# Substitutions in a minibinder against peptidoglycan-binding protein LysM

The target is peptidoglycan-binding protein LysM from an unclassified Seonamhaeicola.

Target sequence: MKTFTFIKDKGTRVFGIGKMNPLDVSQAAIIEMKLEEIAAMKLKRKILDMKFKVSEFSISINDCIATVKGIAPSQEIKEKIILIVGNSVGIDKVEDLIIVKDKSTESKFYTVREKDSLGKIAKVFYGNPKMYYKIFEANKPMLSHPNNIYPGLVIRVPVANGMP

Starting binder: MSLEETKAMVAAGFEINIPEQLEIQKKRGYTDEQLAKLERIQRNIKKLSLNDLSEGMTLEELQALLKGMFEEVQENSGNQ

The two are predicted to dock like this:
């Protein structure tokens, strides 16, 4: 099964002012559906604007699970898309229905922890903290800078060259 | 009304007090199954965060979005 889980830390939504009027289940479901449609449209636009060479790309969101479809030229592009979608606000899981033309070795998905840096992660996975740049490149354009990681972010860690 | 004021109203209106909302519907006769479903939907609404989803929208886009959403809620409530 191609389901990737993106567990978010406890939200900081504060109990407070501006409470919604009480809605029954059917009214609340309509609001949820409209928000999920908006989120899916924004994510689709975001992915397309990043110029990934994915054809027939579509996203739908139900129960905060994003289902992604399309045809990607490589495993790398598929994994980047899955991570961009799954790390988006409000997405709990990604169901991967992307077909890959040129299959290759899958990367490991790693959930960033407190006090992690790409250098420390590279030390763990490659034995060499200077290889942080491979992790950074593997997560562009989601990451715009190597320091832009935070606890709970899921990243891909590619297999090191010459390492099985 | 300015874009910033509209976004503030949206954020305030979507600040869901889930325990309070569930208690209201429990007093109105919801079953445990209905309460569990409502809680799940309300948590999803909070996670999706309309305030975050509206980032980058013009005032006109935000107003159209809000109008369309709440009109559909009203239409599906059935009673006028």
């Amino acid at each position: 099964m191609k389901t990737f889980t993106f567990i978010k830390d406890k939200g900081t939504r504060v109990f407070g002012i501006g409470k919604m009027n009480p809605l029954d289940v059917s009214q609340a479901a309509i609001i949820e559906m409209k928000l999920e449609e908006i989120a899916a449209m924004k994510l689709k636009r975001k992915i397309l604007d990043m110029k990934f060479k994915v054809s027939e790309f579509s996203i739908s969101i139900n129960d905060c699970i994003a289902t992604v479809k399309g045809i990607a030229p490589s495993q790398e592009i598929k994994e980047k898309i899955i991570l961009i979608v799954g790390n988006s606000v409000g997405i709990d899981k990604v169901e991967d229905l992307i077909i890959v033309k040129d299959k290759s070795t899958e990367s490991k998905f790693y959930t960033v922890r407190e006090k992690d840096s790409l250098g420390k992660i590279a030390k763990v996975f490659y034995g060499n903290p200077k290889m942080y740049y491979k992790i950074f490149e593997a997560n562009k354009p989601m990451l715009s800078h190597p320091n832009n990681i935070y606890p709970g972010l899921v990243i891909r860690v590619p297999v090191a060259n010459g390492m099985p | 009304m300015s874009l910033e004021e509209t976004k503030a109203m949206v954020a305030a209106g979507f600040e869901i007090n889930i325990p309070e909302q569930l208690e209201i519907q429990k007093k109105r006769g919801y079953t445990d199954e209905q309460l569990a479903k409502l809680e799940r939907i309300q948590r999803n609404i909070k996670k999706l965060s309309l305030n975050d989803l509206s980032e980058g929208m013009t005032l006109e886009e935000l107003q159209a979005l809000l109008k369309g959403m709440f009109e559909e809620v009203q239409e599906n409530s059935g009673n006028q």

All structures and binding changes here are computed predictions, unconfirmed by measurement.

## Trial 1: E20M/Q21K/D52E

E20M/Q21K/D52E comes out far behind the starting design in the prediction. On binder helix 1, Met20 loses the contact Glu20 made with target Lys19, and Lys21 trades a hydrogen bond to the target's Met20 backbone for one to Leu23. On helix 2, Glu52 touches target Val89. The pose shifts and binder Tyr30 lets go of target Val25, so the cost may lie in the rearrangement. The starting sequence remains the working design.

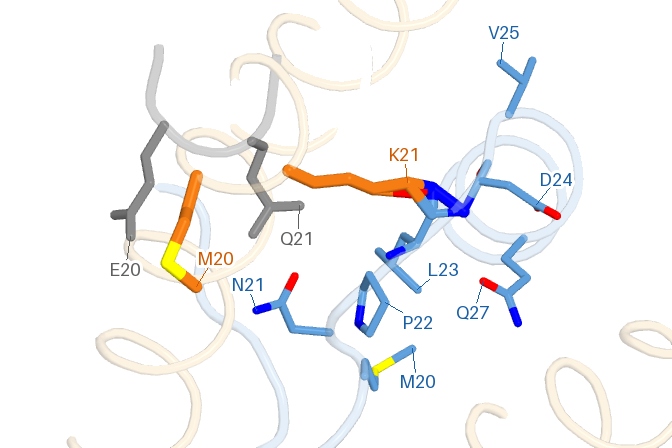
E20M/Q21K beside target Met20 to Val25 and Gln27, with old side chains in gray, new ones in orange and target residues in blue. Dashes in these pictures mark polar contacts in a single prediction; a bond that most other predictions lack is treated as absent in the text.

## Trial 2: N17F/I45Q

N17F/I45Q underperforms the working design by a wide margin in silico. The variant has no reliable pose, so only the old contacts can be read. Binder Asn17 had no stable partner, whereas Ile45 on helix 2 sat against target Ala28, Ile31, Glu32 and Leu35. A polar amide in that mostly hydrophobic patch is the likelier problem.

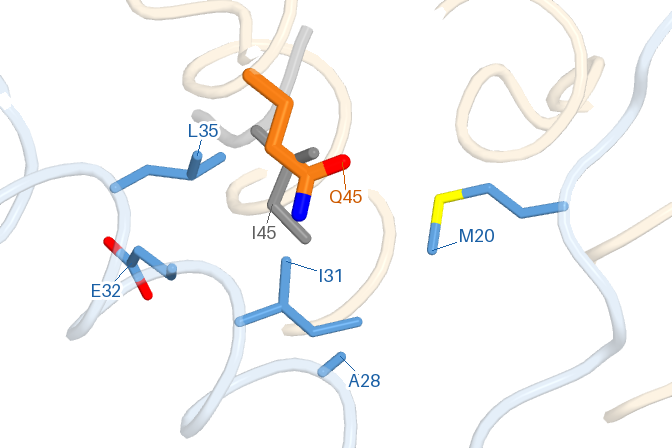
I45Q near target Ala28, Ile31, Glu32 and Leu35, with the variant overlaid on the earlier pose.

## Trial 3: G13E/L38H/M69F

With G13E/L38H/M69F, computed binding goes up. Binder Gly13 only grazed the target, but Glu13 rests on target Phe15 and hydrogen-bonds to the loop backbone at Gly16, Ile17 and Gly18. Carboxylates are good partners for exposed backbone NH groups.

On helix 3, Phe69 keeps methionine's contacts with target Ile31 and Lys34 and also reaches Leu35 and Ile38. Binder His38 adds target Asp24 to the existing Val25 contact. The pose shifts too, so credit cannot be divided. All three substitutions enter the working design.

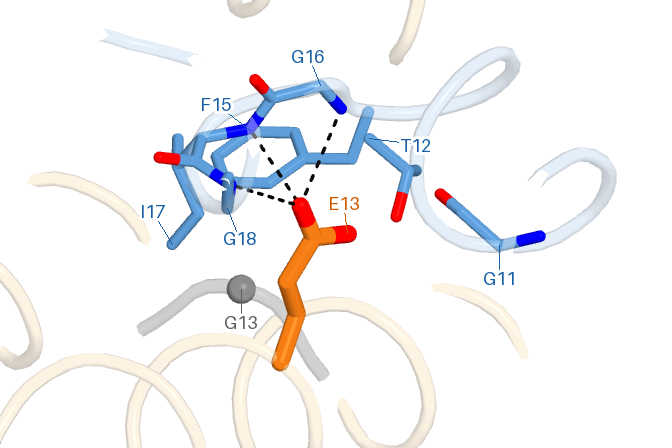
G13E beside target Phe15, Gly16, Ile17 and Gly18, with the old binder overlaid on the new pose.

## Trial 4: A12E/Q63I

A12E/Q63I is predicted to be harmful. Binder position 12 makes no lasting contact either way. On helix 3, Ile63 still touches target Phe15, but it cannot make glutamine's hydrogen bonds to the backbone of target Val14 and Phe15. Binder Leu62 and Leu66 also lose Phe15, suggesting that those bonds help hold the loop in place.

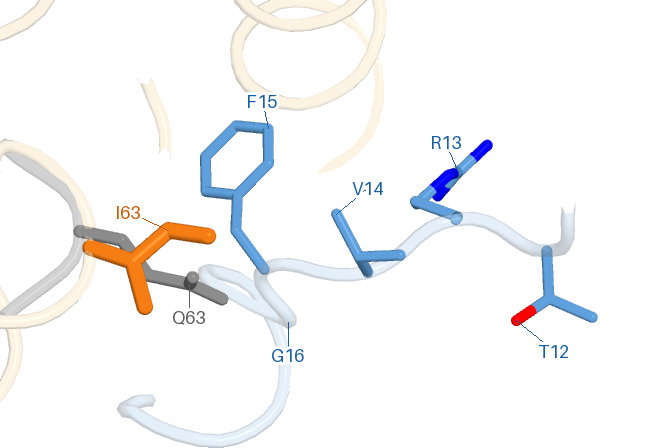
Q63I beside the target stretch from Thr12 to Gly16.

## Trial 5: K27N/D52L

K27N/D52L outperforms the working design in silico. Binder position 27 stays clear of the target before and after. At position 52 on helix 2, aspartate only brushed the surface, while leucine settles against target Ile38, Ala39 and Lys42. Covering that largely nonpolar patch is the probable source of the gain, though it is not tested alone. Both substitutions are carried forward.

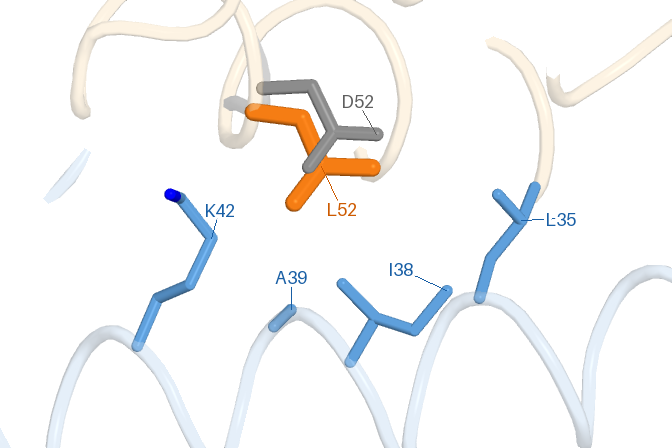
D52L with target Leu35, Ile38, Ala39 and Lys42.

## Trial 6: V10L/E13R/F70Y

Computed binding goes down with V10L/E13R/F70Y. Binder Leu10 loses valine's contact with target Phe15. Glu13, which in the working design now bonds to the backbone of target Val14, Phe15 and Gly16, becomes an arginine with no stable partner. On helix 3, Tyr70 keeps target Met20 and Leu23 but drops Asn21. The pose shifts, plausibly because helix 1 has lost much of its hold on the loop.

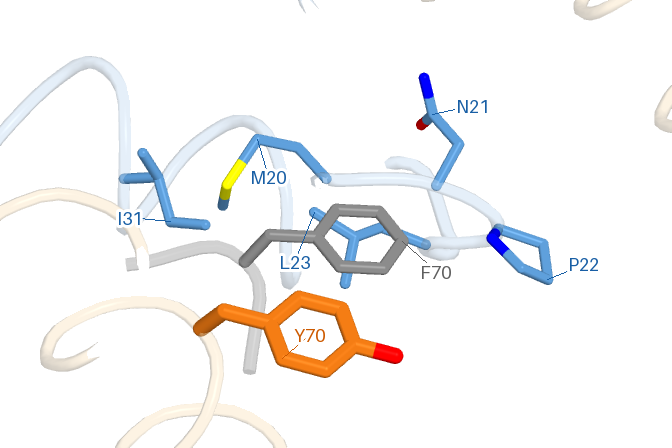
F70Y among target Met20, Asn21, Pro22, Leu23 and Ile31.

## Trial 7: N17F/I41M/Q74A

N17F/I41M/Q74A scores level with the working design, which is kept. Binder Phe17 gives up a hydrogen bond to target Arg13 and a contact with Gly18 to lean on Ile17. Binder Met41 keeps target Ala28 and Ala29 and swaps Glu32 for Val25, while position 74 is marginal either way. These look like even trades. Seeing N17F tolerated, albeit in a changed background, adds to the suspicion of I45Q in trial 2.

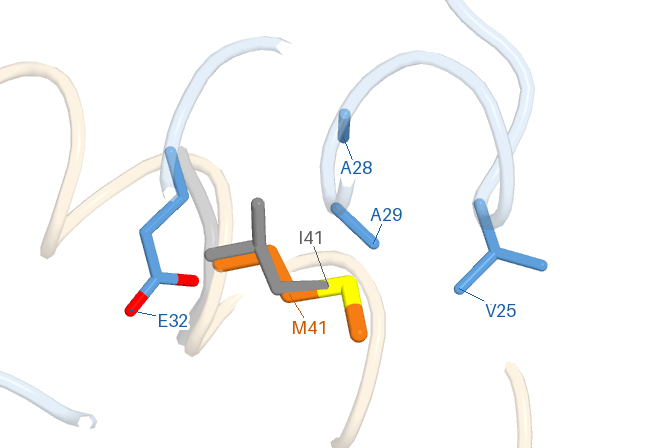
I41M with target Val25, Ala28, Ala29 and Glu32.

## Trial 8: K37I/I41L/L52E

K37I/I41L/L52E scores far below the working design in the prediction. Binder Ile37 mostly loses lysine's contact with target Val25, while Leu41 keeps the same partners as isoleucine. Binder Glu52 forms a salt bridge with target Lys42 but abandons Ile38 and Ala39. An exposed ion pair is probably poor compensation for that hydrophobic cover, which fits trial 5.

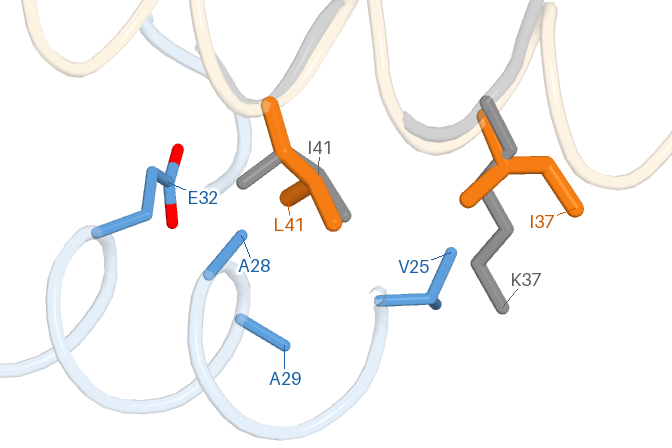
K37I/I41L beside target Val25, Ala28, Ala29 and Glu32.

## Trial 9: N44Y/K47I/F69M

N44Y/K47I/F69M brings a large drop in computed binding. On helix 2, Tyr44 reaches more of the target and bonds to the backbone of Cys64 and Gly90, but it forfeits asparagine's hydrogen bonds to Glu32 and Asp63. Binder Ile47 loses the salt bridge to target Asp92, and Met69 no longer reaches target Ile38. Any of these could contribute, and tyrosine's wider reach does not make up for them.

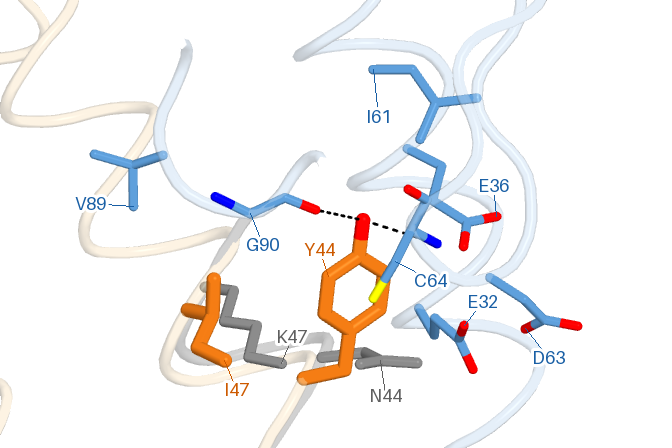
N44Y/K47I near target Glu32, Glu36, Asp63, Cys64, Val89 and Gly90.

## Trial 10: R40E/N44G

R40E/N44G comes out behind in the prediction. Binder Glu40 loses arginine's salt bridge to target Asp63 and brings a like charge near it. Binder Gly44 has no side chain to bond with target Glu32 and Asp63, and glycine also tends to destabilize a helix. Together they seem to leave this acidic patch poorly partnered.

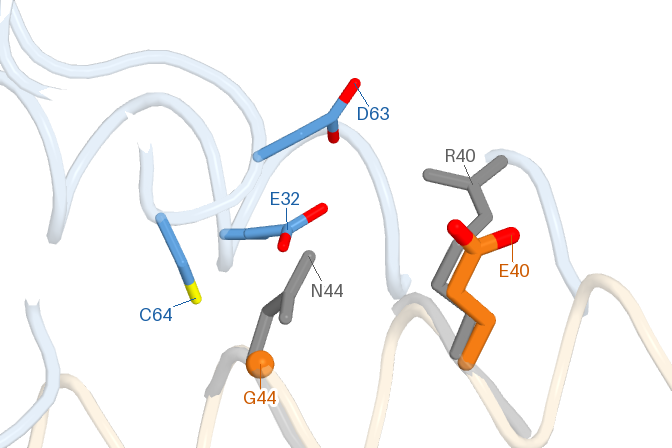
R40E/N44G facing target Glu32, Asp63 and Cys64.

## Trial 11: N17F/H38L

N17F/H38L is predicted to be harmless but no help, so it is not adopted. Binder Phe17 again moves onto target Ile17. Binder Leu38 keeps target Val25 but lacks the hydrogen bond that His38 now makes to the target's Leu23 backbone. Since restoring leucine shows no net cost here, the gain in trial 3 more likely comes from G13E, M69F or both.

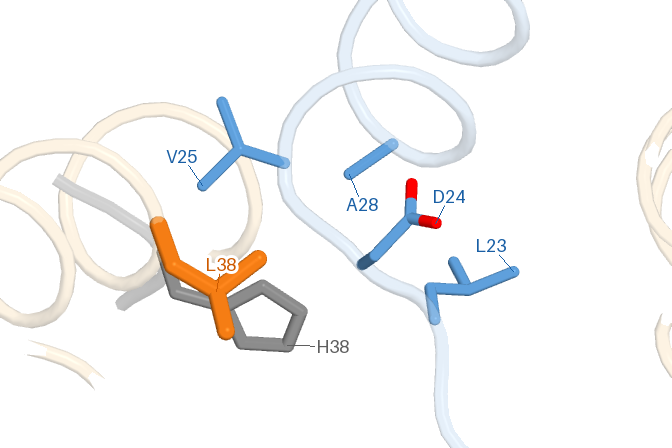
H38L beside target Leu23, Asp24, Val25 and Ala28.

## Trial 12: I45V/L48K/L65Y

I45V/L48K/L65Y underperforms in silico. The shorter binder Val45 no longer reaches target Ala28. Binder Lys48 gains salt bridges to target Glu32 and Glu36 but loses Cys64, and Tyr65 on helix 3 touches target Ile38 as leucine did. Binder Arg40 and Asn44 both lose their bonds to target Asp63, so the new ion pairs may come at the expense of a better fit.

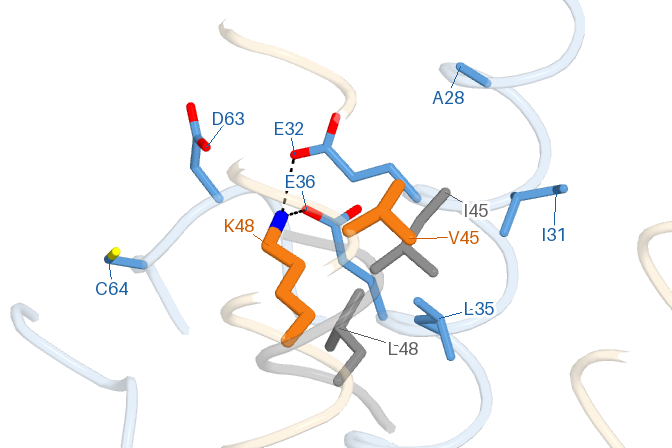
I45V/L48K near target Ala28, Ile31, Glu32, Leu35, Glu36, Asp63 and Cys64.

## Trial 13: R40Q/L59M

Computed binding is essentially unchanged by R40Q/L59M, and the working design stays. Binder Met59 takes over leucine's contact with target Phe15, while Gln40 loses the salt bridge to target Asp63. That bridge therefore looks dispensable, and the loss in trial 10 more likely reflects the missing Asn44, the added negative charge or both.

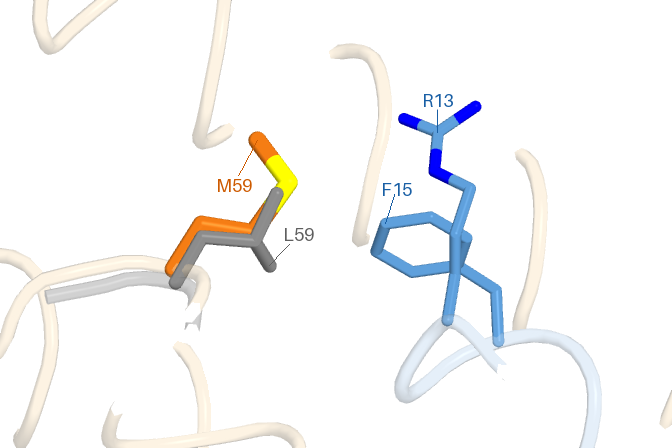
L59M beside target Arg13 and Phe15.

## Trial 14: N17F/H38Y/S54A

N17F/H38Y/S54A ties with the working design in the prediction and is not carried forward. Binder Tyr38 keeps the hydrogen bond to the target's Leu23 backbone and spreads over Leu23, Asp24 and Val25, while binder Lys37 loses Val25. Binder Ala54 touches target Val89 as serine did, and Phe17 repeats its earlier trade. Position 38 appears comfortable with leucine, histidine or tyrosine.

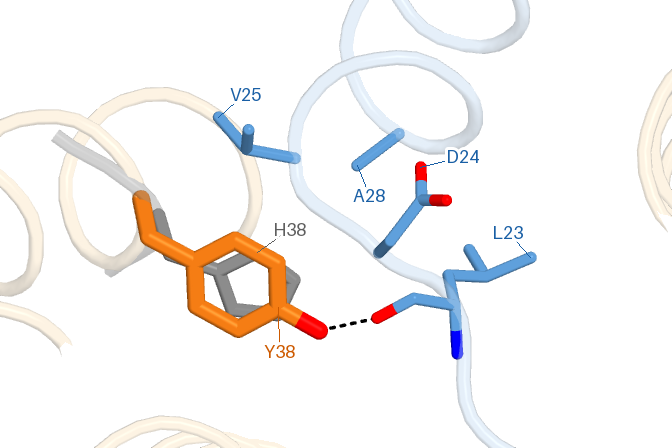
H38Y against target Leu23, Asp24, Val25 and Ala28.

## Trial 15: L52K/F70L

L52K/F70L is predicted to be very harmful. Binder Lys52 keeps target Ile38 but loses Ala39 and Lys42, whose positive charge may repel it. Binder Leu70 retains target Leu23 and picks up Ile17, but leaves Met20 and Asn21. Position 52 has now fared badly with either charge, although the lost aromatic ring at 70 could matter as much.

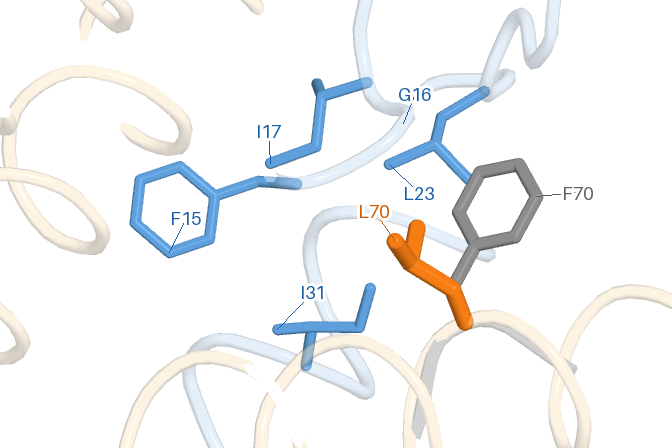
F70L near target Phe15, Gly16, Ile17, Leu23 and Ile31, with the old binder overlaid on the new pose.

## Trial 16: K7G/E55Q

K7G/E55Q makes no real difference in silico, and the working design stands. Binder Lys7 only skimmed target Val89, so glycine has little contact to lose. On helix 2, Gln55 replaces glutamate's salt bridge to target Lys46 with hydrogen bonds to the backbone of target Ala39 and Leu43. This position apparently does not need a charge.

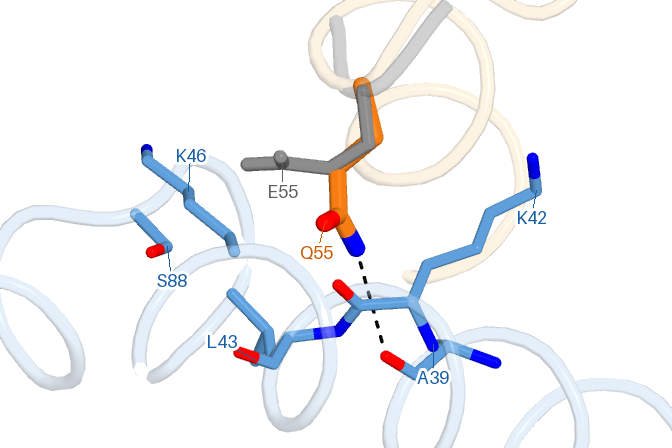
E55Q with target Ala39, Lys42, Leu43, Lys46 and Ser88.

## Trial 17: E20K/I24K/L65Y

Computed binding falls sharply with E20K/I24K/L65Y. Binder Lys20 loses glutamate's salt bridge to target Arg13, and Lys24 loses isoleucine's contact with target Pro22. Neither lysine finds a new partner. Binder Tyr65 hardly reaches target Ile38, and the pose shifts. Extra positive charge on helix 1 probably suits this arginine- and lysine-bearing loop poorly, though L65Y may share the blame.

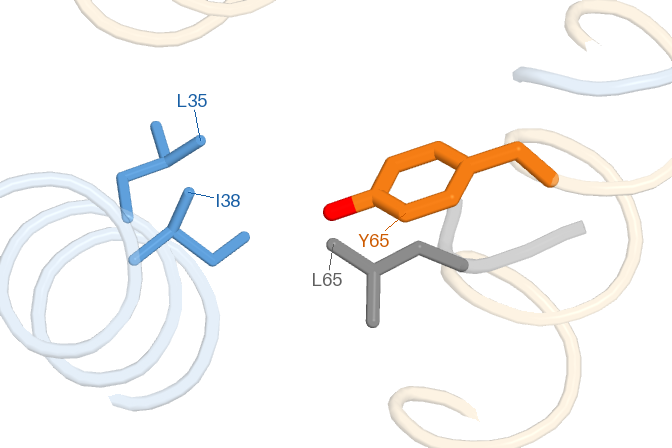
L65Y beside target Leu35 and Ile38.

## Trial 18: E13F/N44Q/S49W

E13F/N44Q/S49W lands far behind in the prediction. Binder Phe13 still touches target Phe15 but makes none of glutamate's backbone hydrogen bonds. Binder Gln44 stays near target Glu32 and Asp63 without bonding to them, perhaps because it is one carbon too long. Binder Trp49 extends well beyond serine to target Phe15 and Ile17, but that new packing does not appear to offset the lost bonds.

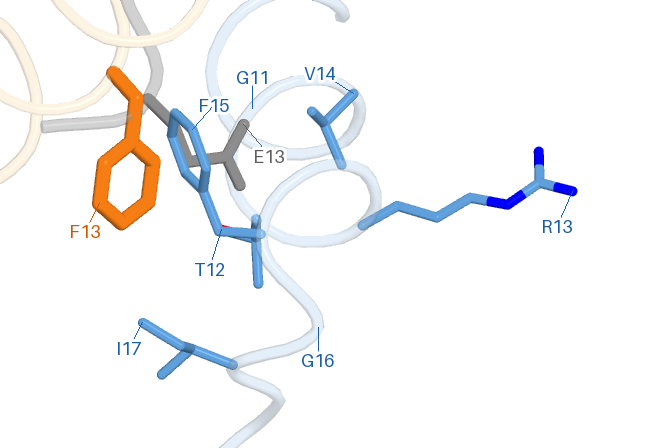
E13F beside the target stretch from Gly11 to Ile17.

## What the predictions favor

The best design is the one from trial 5, carrying G13E/K27N/L38H/D52L/M69F. It comes out far ahead of the start in the prediction, with a confidently modelled interface.

Final binder: MSLEETKAMVAAEFEINIPEQLEIQKNRGYTDEQLAKHERIQRNIKKLSLNLLSEGMTLEELQALLKGFFEEVQENSGNQ

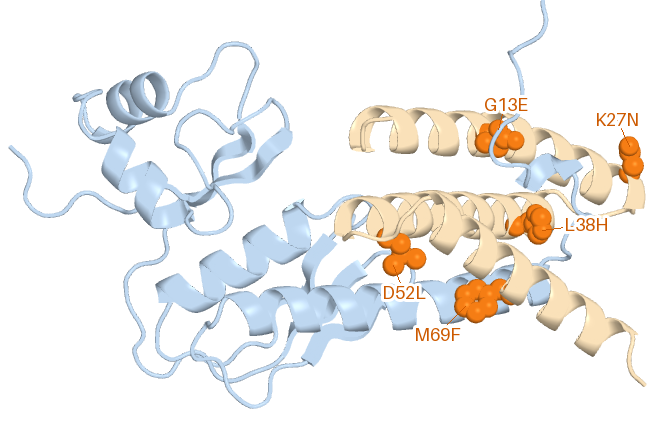
The whole final complex, with the target in pale blue, the binder in pale orange and side chains that differ from the start as orange spheres.

Every trial combines substitutions, so preferences at single positions are inferences. Along the target helix bearing Ile31, Leu35, Ile38 and Ala39, the predictions favor hydrophobic cover from binder Ile45, Leu48, Leu52, Leu65 and Phe69. Binder Phe70 extends that cover to target Met20 and Leu23.

The target loop around Phe15 appears to want backbone hydrogen bonds from binder Glu13 and Gln63, with nonpolar support from Val10, Leu62 and Leu66. Binder Glu20 and Ile24 complement target Arg13 and Pro22. At the target's acidic patch, the predictions favor Asn44 bonding to Glu32 and Asp63, with Lys47 paired to Asp92. Binder positions 17, 38, 40, 41, 54, 55 and 59 tolerate at least some change.

The predictions argue against charged or polar side chains at binder positions 45, 48 and 52, even where a salt bridge forms. They also disfavor positive charges at 13, 20 and 24, tyrosine at 65, and replacements at 13, 44 or 63 that keep the contact but lose the original hydrogen bonds.